# Side-chain changes in a minibinder against a Bacillaceae STAS domain-containing protein

Target, a STAS domain-containing protein from Bacillaceae: MAKIENMTDNGGYVIDVKVTSKTVYMNVVGAFTPDQADKFHQDYEKQIGSISTIDYVLQVDCKDMKVINQEMTPKLTQSFELYKKSGFKKIEFLINNNVVIKMQLNRIAKTVDLPNYEIIGA

Starting minibinder, 88 residues: MKIMELLKKLKEGKVLELSDEDFKILVKYAAKKYTPGLKDEDFKEIKRRIRDEHAEHLPIISFQDKIGLLVAVAKMVKKEKIAREANQ

Modelled complex:
């Protein structure tokens, strides 16, 4: 399965389905525009639609993500709803030691009642 | 009403414009779980961390995130205070 990469100067993402390790690795960088968020959701659905997600761990690497602004909060909430719907064995958010990012991720996870997640700091 | 005025300043991203006393009032309201036992120096430390580490985030993040930031920093300051006292 080919990895999807969509990177710009202001941000972007990678979605990499690693069949051998049963891991969907996603790297989220910078800040998305609304159009990039919509494209990310489409690419996510495409990549996830071909695997049995119950056997996979979703890793969302947020170490290079900027804080989420007011405009983009609904889009990130929509992403978390998709993660919940997908039914992964476990969801791991990888962050640097960033209090704001950790708080934002926890809040949105709580809002959508995201199951089986962990936020892992470096 | 006093707390409504403080919440408005927070929503506008202007929490650092508050006096130390008003900031303390706001933090005690928002982070009730973590503020018992804190003294004025602890509230000044909370404000200092927000000023020094998070000022650039205040005009961008949502109102709910601003409240959560106050809670998160208050929680960190409270935990560190307990840890220092346990090591004495």
């Amino acid at each position: 399965m080919a990895k999807i990469e969509n990177m710009t100067d202001n941000g972007g993402y990678v979605i990499d389905v690693k069949v051998t390790s049963k891991t969907v690795y996603m790297n989220v960088v910078g800040a998305f525009t609304p159009d990039q968020a919509d494209k990310f959701h489409q690419d996510y659905e495409k990549q996830i639609g071909s695997i049995s997600t119950i056997d996979y761990v979703l890793q969302v690497d947020c170490k290079d993500m900027k804080v989420i602004n007011q405009e983009m909060t609904p889009k990130l909430t929509q992403s978390f709803e998709l993660y919940k719907k997908s039914g992964f064995k476990k969801i791991e958010f990888l962050i640097n030691n960033n209090v704001v990012i950790k708080m934002q991720l926890n809040r949105i996870a709580k809002t959508v009642d995201l199951p089986n997640y962990e936020i892992i700091g470096a | 009403m006093k707390i409504m005025e403080l919440l408005k300043k927070l929503k506008e991203g202007k929490v650092l414009e508050l006096s130390d006393e008003d900031f303390k009032i706001l933090v005690k309201y928002a982070a009730k779980k973590y503020t018992p036992g804190l003294k004025d120096e602890d509230f000044k430390e909370i404000k200092r961390r927000i000023r020094d580490e998070h000022a650039e985030h205040l005009p961008i993040i949502s109102f709910q995130d601003k409240i959560g930031l106050l809670v998160a920093v208050a929680k960190m300051v409270k935990k560190e205070k307990i840890a220092r006292e346990a090591n004495q």

The site on the target had two parts: a loop around Val67 leading into the helical Gln70, and a helix carrying Val99, Val100, Met103, Gln104 and Arg107. All structures and outcomes here were computed, and none was measured.

In the starting binder, helix 3 placed His54 against target Val100, and His57 and Ile60 against Val67. In the following loop, Ile61 also touched Val67, and Ser62 met target Gln70. Helix 4 presented Gln64, Asp65 and Met76 to the target helix. Each round changed the incumbent, meaning the best design so far, and was compared with it.

## Helix 4 and the approach to the target loop

Round 1 tried Asp65Arg, and predicted binding was far weaker. The binder's aspartate had rested against target Met103 and Gln104, hydrogen-bonded to Gln104 and formed a salt bridge with Arg107. The variant could not be placed reliably on the target. Arginine would bring a positive charge next to Arg107, probably trading attraction for repulsion.

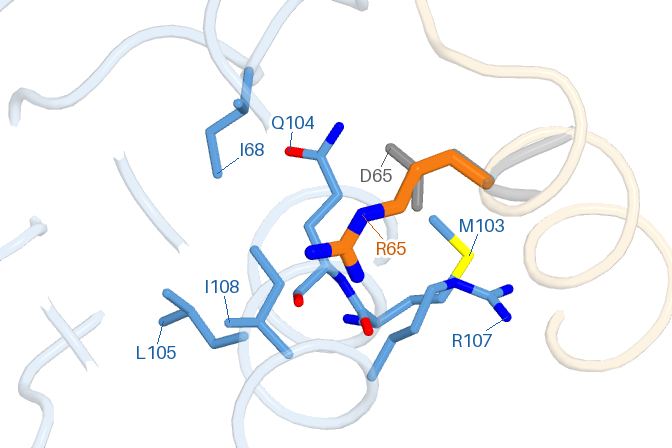
Asp65Arg laid onto the incumbent's pose, with the old side chain gray, the new one orange and target residues, including Met103, Gln104 and Arg107, blue. Each close-up shows one of several predicted models, with close polar atoms joined by dashes; only those that persist from model to model count as bonds in the text.

In round 2, Ile61Gln + Asp65Gly ranked far lower. Its binding geometry was uncertain. Glutamine put a polar group where isoleucine had touched target Val67, while glycine removed the carboxylate that paired with Arg107 and may have loosened helix 4. The two effects could not be separated.

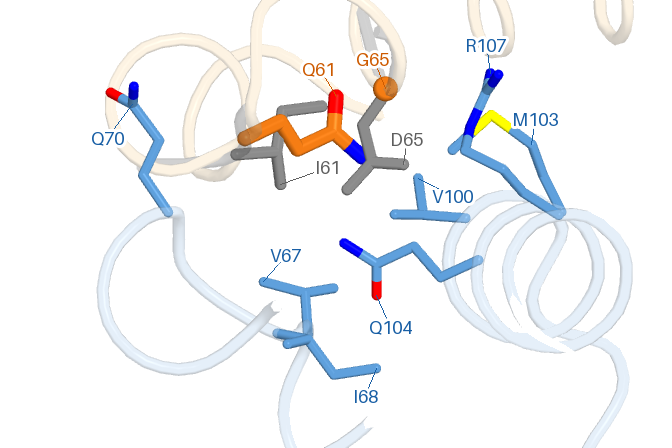
Ile61Gln + Asp65Gly superimposed on the incumbent's pose, near target Val67, Gln70, Gln104 and Arg107.

His57Asn, in round 3, left predicted affinity about where it was. Asparagine lay against target Val67 just as histidine had, suggesting that this contact did not need a ring. The starting design remained the incumbent.

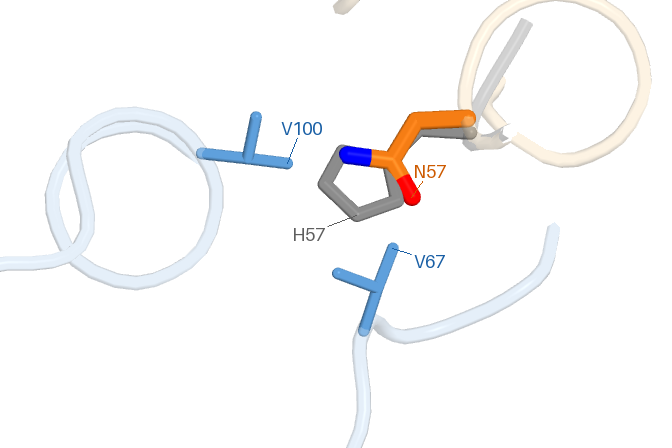
His57Asn beside target Val67 and Val100.

Round 4 brought Ile61Leu, which was computed to be roughly neutral. Leucine, equally large and similarly hydrophobic, kept the contact with target Val67. The binder's Asp65 lost its packing against target Gln104 at no evident overall cost. The change was not kept.

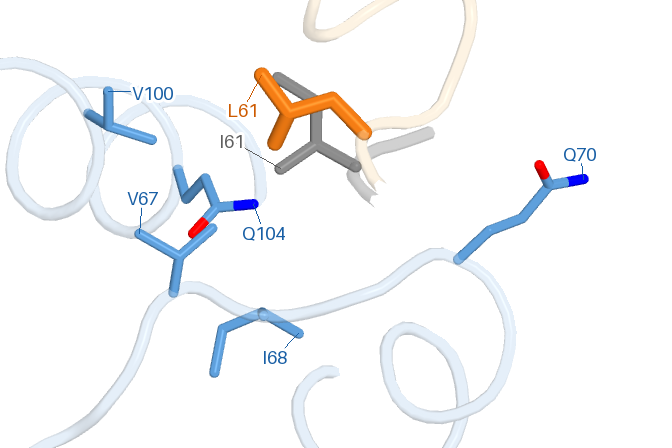
Ile61Leu with target Val67, Ile68, Gln70, Val100 and Gln104.

Leu69Tyr ranked level with the incumbent in round 5. Leucine on helix 4 had only grazed target Val99, Val100 and Met103. Tyrosine settled against both valines, and the binder's Ile61 also reached Val100. The added contact brought no predicted benefit, so leucine stayed.

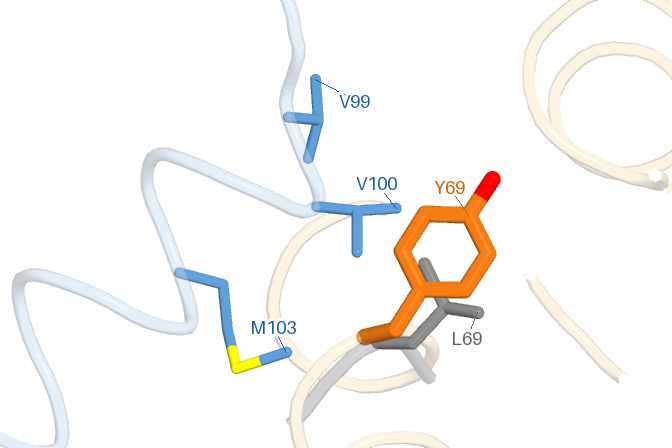
Leu69Tyr facing target Val99, Val100 and Met103.

## Around the target's valines

Round 6 combined His54Trp + Met76Trp, a pairing expected to hurt. Histidine had touched target Val100 and methionine Val99, but the variant had no dependable bound arrangement. One or both indole rings may have been too bulky, although neither was tested alone.

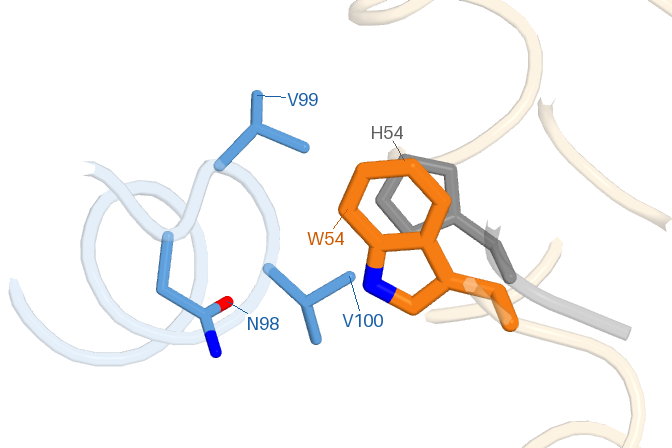
His54Trp near target Asn98, Val99 and Val100.

With Ile61Met in round 7, predicted binding was weaker. Isoleucine had leaned on target Val67, whereas the methionine variant could not be positioned with confidence. Since leucine had been tolerated, this loop position may prefer a branched hydrophobic side chain to a long, flexible one.

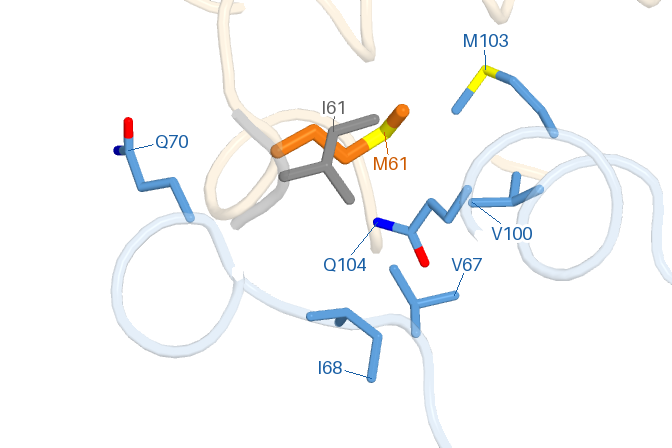
Ile61Met among target residues including Val67, Ile68, Gln70 and Val100.

His54Ile + Asp65Ile, in round 8, was computed to be strongly unfavorable. The model was too uncertain to assign new contacts. Isoleucine at 65 could reproduce neither the hydrogen bond to target Gln104 nor the salt bridge to Arg107, a plausible cause, though replacing the histidine beside Val100 may have contributed.

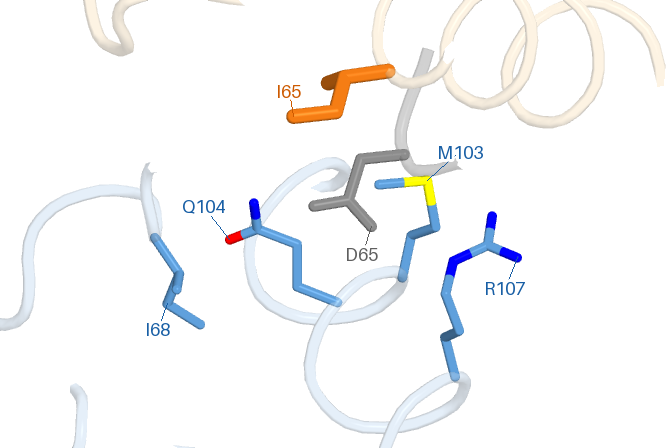
Asp65Ile laid onto the incumbent's pose, with target Ile68, Met103, Gln104 and Arg107.

## The binder loop and its flanking helices

Round 9 tested Ser62Thr + Gln64Ser, and the ranking hardly moved. Threonine kept the contact with target Gln70 and added Thr73, while the binder's Ile61 gained a backbone hydrogen bond to Gln70. Serine at 64 only brushed target Arg107, losing the packing and backbone hydrogen bond seen with glutamine. Gains and losses may have cancelled, or each may have mattered little. Neither change was retained.

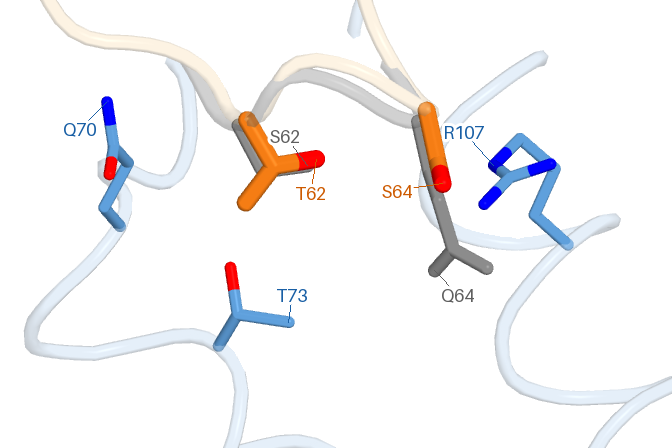
Ser62Thr + Gln64Ser alongside target Gln70, Thr73 and Arg107.

Leu69Glu gave much lower predicted affinity in round 10. No trustworthy complex emerged, even though leucine had made only glancing contact with target Val99, Val100 and Met103. Tyrosine had fitted here, so the likely problem was a charge in hydrophobic surroundings, where a carboxylate sheds water without gaining a partner.

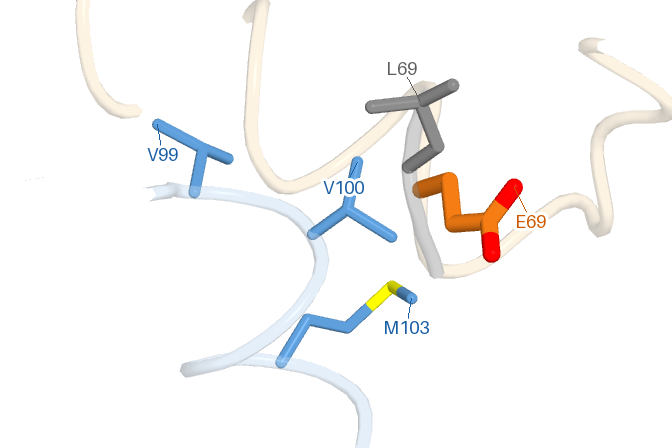
Leu69Glu superimposed on the incumbent's pose, opposite target Val99, Val100 and Met103.

In round 11, Asp65Gln ranked far below the incumbent. Aspartate's links to target Gln104 and Arg107 gave way to an uncertain binding mode. Glutamine can still form hydrogen bonds, but it is longer and uncharged, which suggested that polarity alone was not enough.

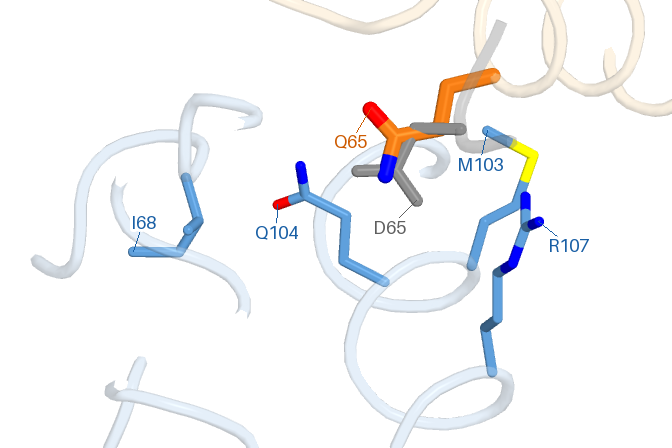
Asp65Gln with target Ile68, Met103, Gln104 and Arg107.

Ile60Lys, in round 12, made little difference to predicted binding. Both this position and the binder's Ile61 lost contact with target Val67, but the hydrogen bond between the backbones of binder residue 60 and target Gln70 survived. Such a bond needs no particular side chain, which may explain the tolerance. Isoleucine stayed.

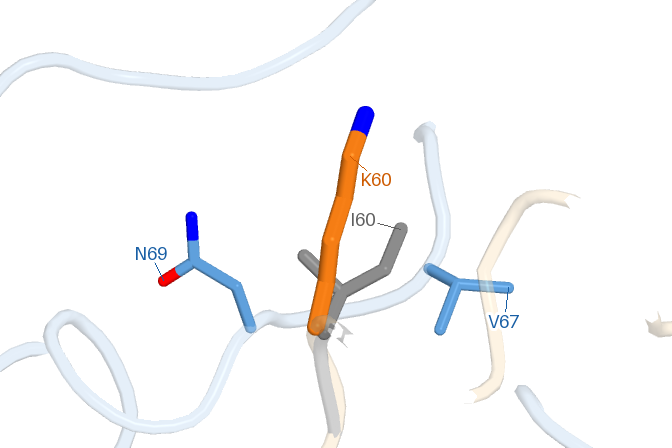
Ile60Lys next to target Val67 and Asn69.

## Along helix 4

Round 13 introduced Val73Leu, which ranked higher and became the incumbent. Neither valine nor leucine touched the target consistently, so direct contacts did not explain the gain. Leucine generally suits a helix better than valine does, and it may have steadied helix 4 or adjusted the binder's internal packing.

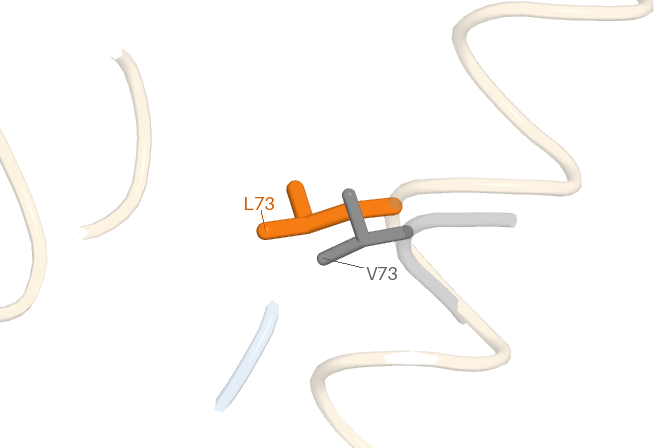
Val73Leu, with no target residue near enough to be drawn.

For Ile61Thr + Leu69Tyr in round 14, predicted binding was much weaker. In the new incumbent, Ile61 touched target Val67 and Val100, and Leu69 touched Val100; the variant had no reliable placement. The smaller, more polar threonine was a natural suspect, since tyrosine had been neutral earlier. However, tyrosine now sat a helical turn from the binder's Leu73 and might have fitted differently.

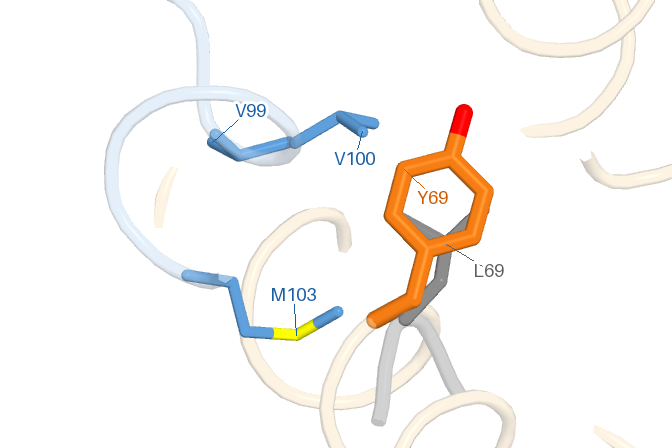
Leu69Tyr shown with target Val99, Val100 and Met103.

Asp65Ser, in round 15, was expected to hurt badly. Aspartate had still been engaging target Met103, Gln104 and Arg107, and with serine the bound geometry became doubtful. A short polar residue thus failed as the longer glutamine had, pointing to the negative charge as the important feature.

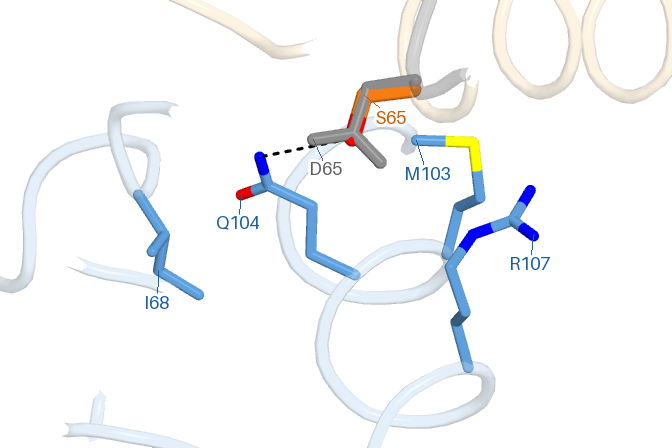
Asp65Ser near target Ile68, Met103, Gln104 and Arg107.

Round 16 tried Leu69Met, which was computed to be favorable and was carried forward with Val73Leu. Methionine kept leucine's contact with target Val100, while the binder's His54 and Leu73 both gained contact with Val99. Its flexible, nonpolar chain may have let the neighboring residues settle closer to the target helix.

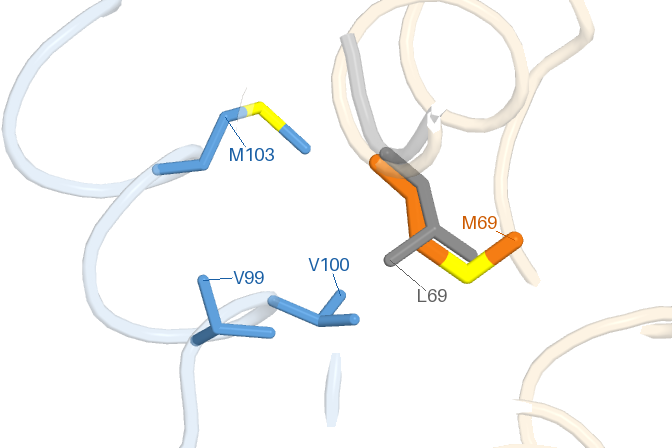
Leu69Met opposite target Val99, Val100 and Met103.

## Near the start of the target helix

His57Glu raised predicted affinity in round 17 and joined the incumbent. Histidine had been touching target Val67 and Val100. Glutamate kept Val67, gave up Val100 and formed a hydrogen bond to Asn98 in a target loop. That bond was the likely benefit. The shorter asparagine had not made it, although it was tested in an earlier background.

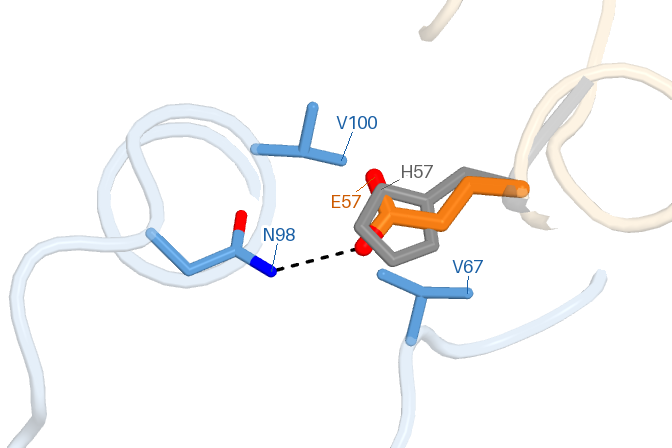
His57Glu with target Val67, Asn98 and Val100.

In round 18, Ile25Glu + Met76Leu gave stronger predicted binding, and both changes were kept. Position 25, on binder helix 2, had no persistent target contact before or after, and leucine at 76 lost methionine's contact with target Val99. The contacts therefore did not account for the result. An effect on the binder's own fold was possible, but neither change could be credited alone.

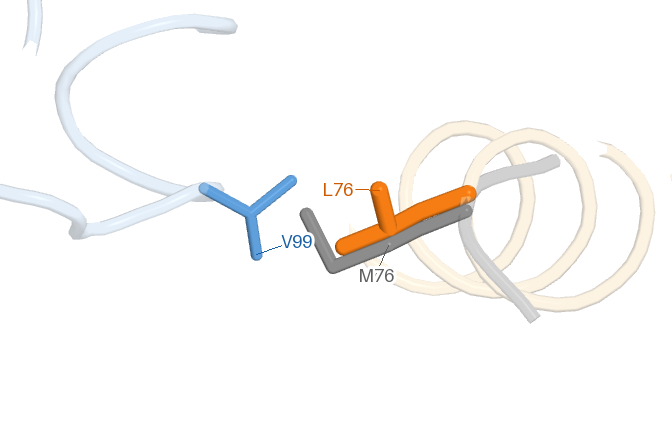
Met76Leu shown with target Val99.

## The whole interface

The best design carried Ile25Glu + His57Glu + Leu69Met + Val73Leu + Met76Leu. It ranked far higher than the start, and its interface was predicted with confidence.

Its sequence: MKIMELLKKLKEGKVLELSDEDFKELVKYAAKKYTPGLKDEDFKEIKRRIRDEHAEELPIISFQDKIGMLVALAKLVKKEKIAREANQ

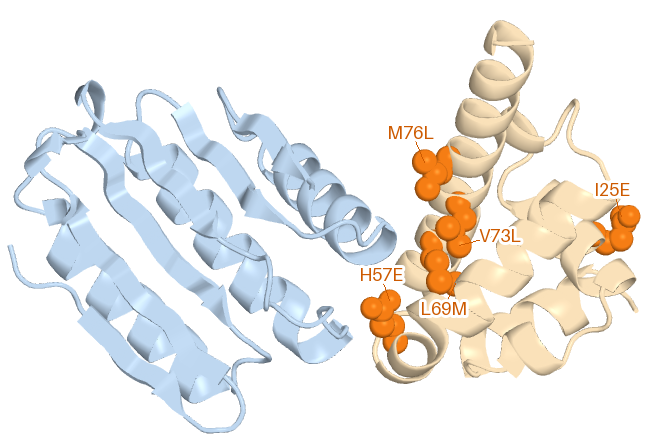
The whole final complex, with the target pale blue, the binder pale orange and side chains that differ from the start as orange spheres.

Above all, the predictions favored aspartate at binder position 65, where it paired with target Arg107 and hydrogen-bonded to Gln104. Every variant that replaced it ranked far lower, including the single changes to arginine, glutamine and serine.

Against target Val67, Val99 and Val100, they mostly favored nonpolar side chains of suitable shape. On the binder, that meant isoleucine or leucine at 61, methionine at 69 and leucine at 73. His54 also covered Val99 and Val100, but was never changed alone. Beside this patch, glutamate at 57 was preferred, probably for its hydrogen bond to target Asn98. Binder positions 60, 62 and 64 tolerated the changes tried, while Glu25 and Leu76 were supported only as a pair.

The predictions argued against removing the charge at 65, placing glutamate at 69, using methionine at 61, or putting tryptophan at both 54 and 76. Polar residues at 61 also looked risky, though they appeared only alongside other changes.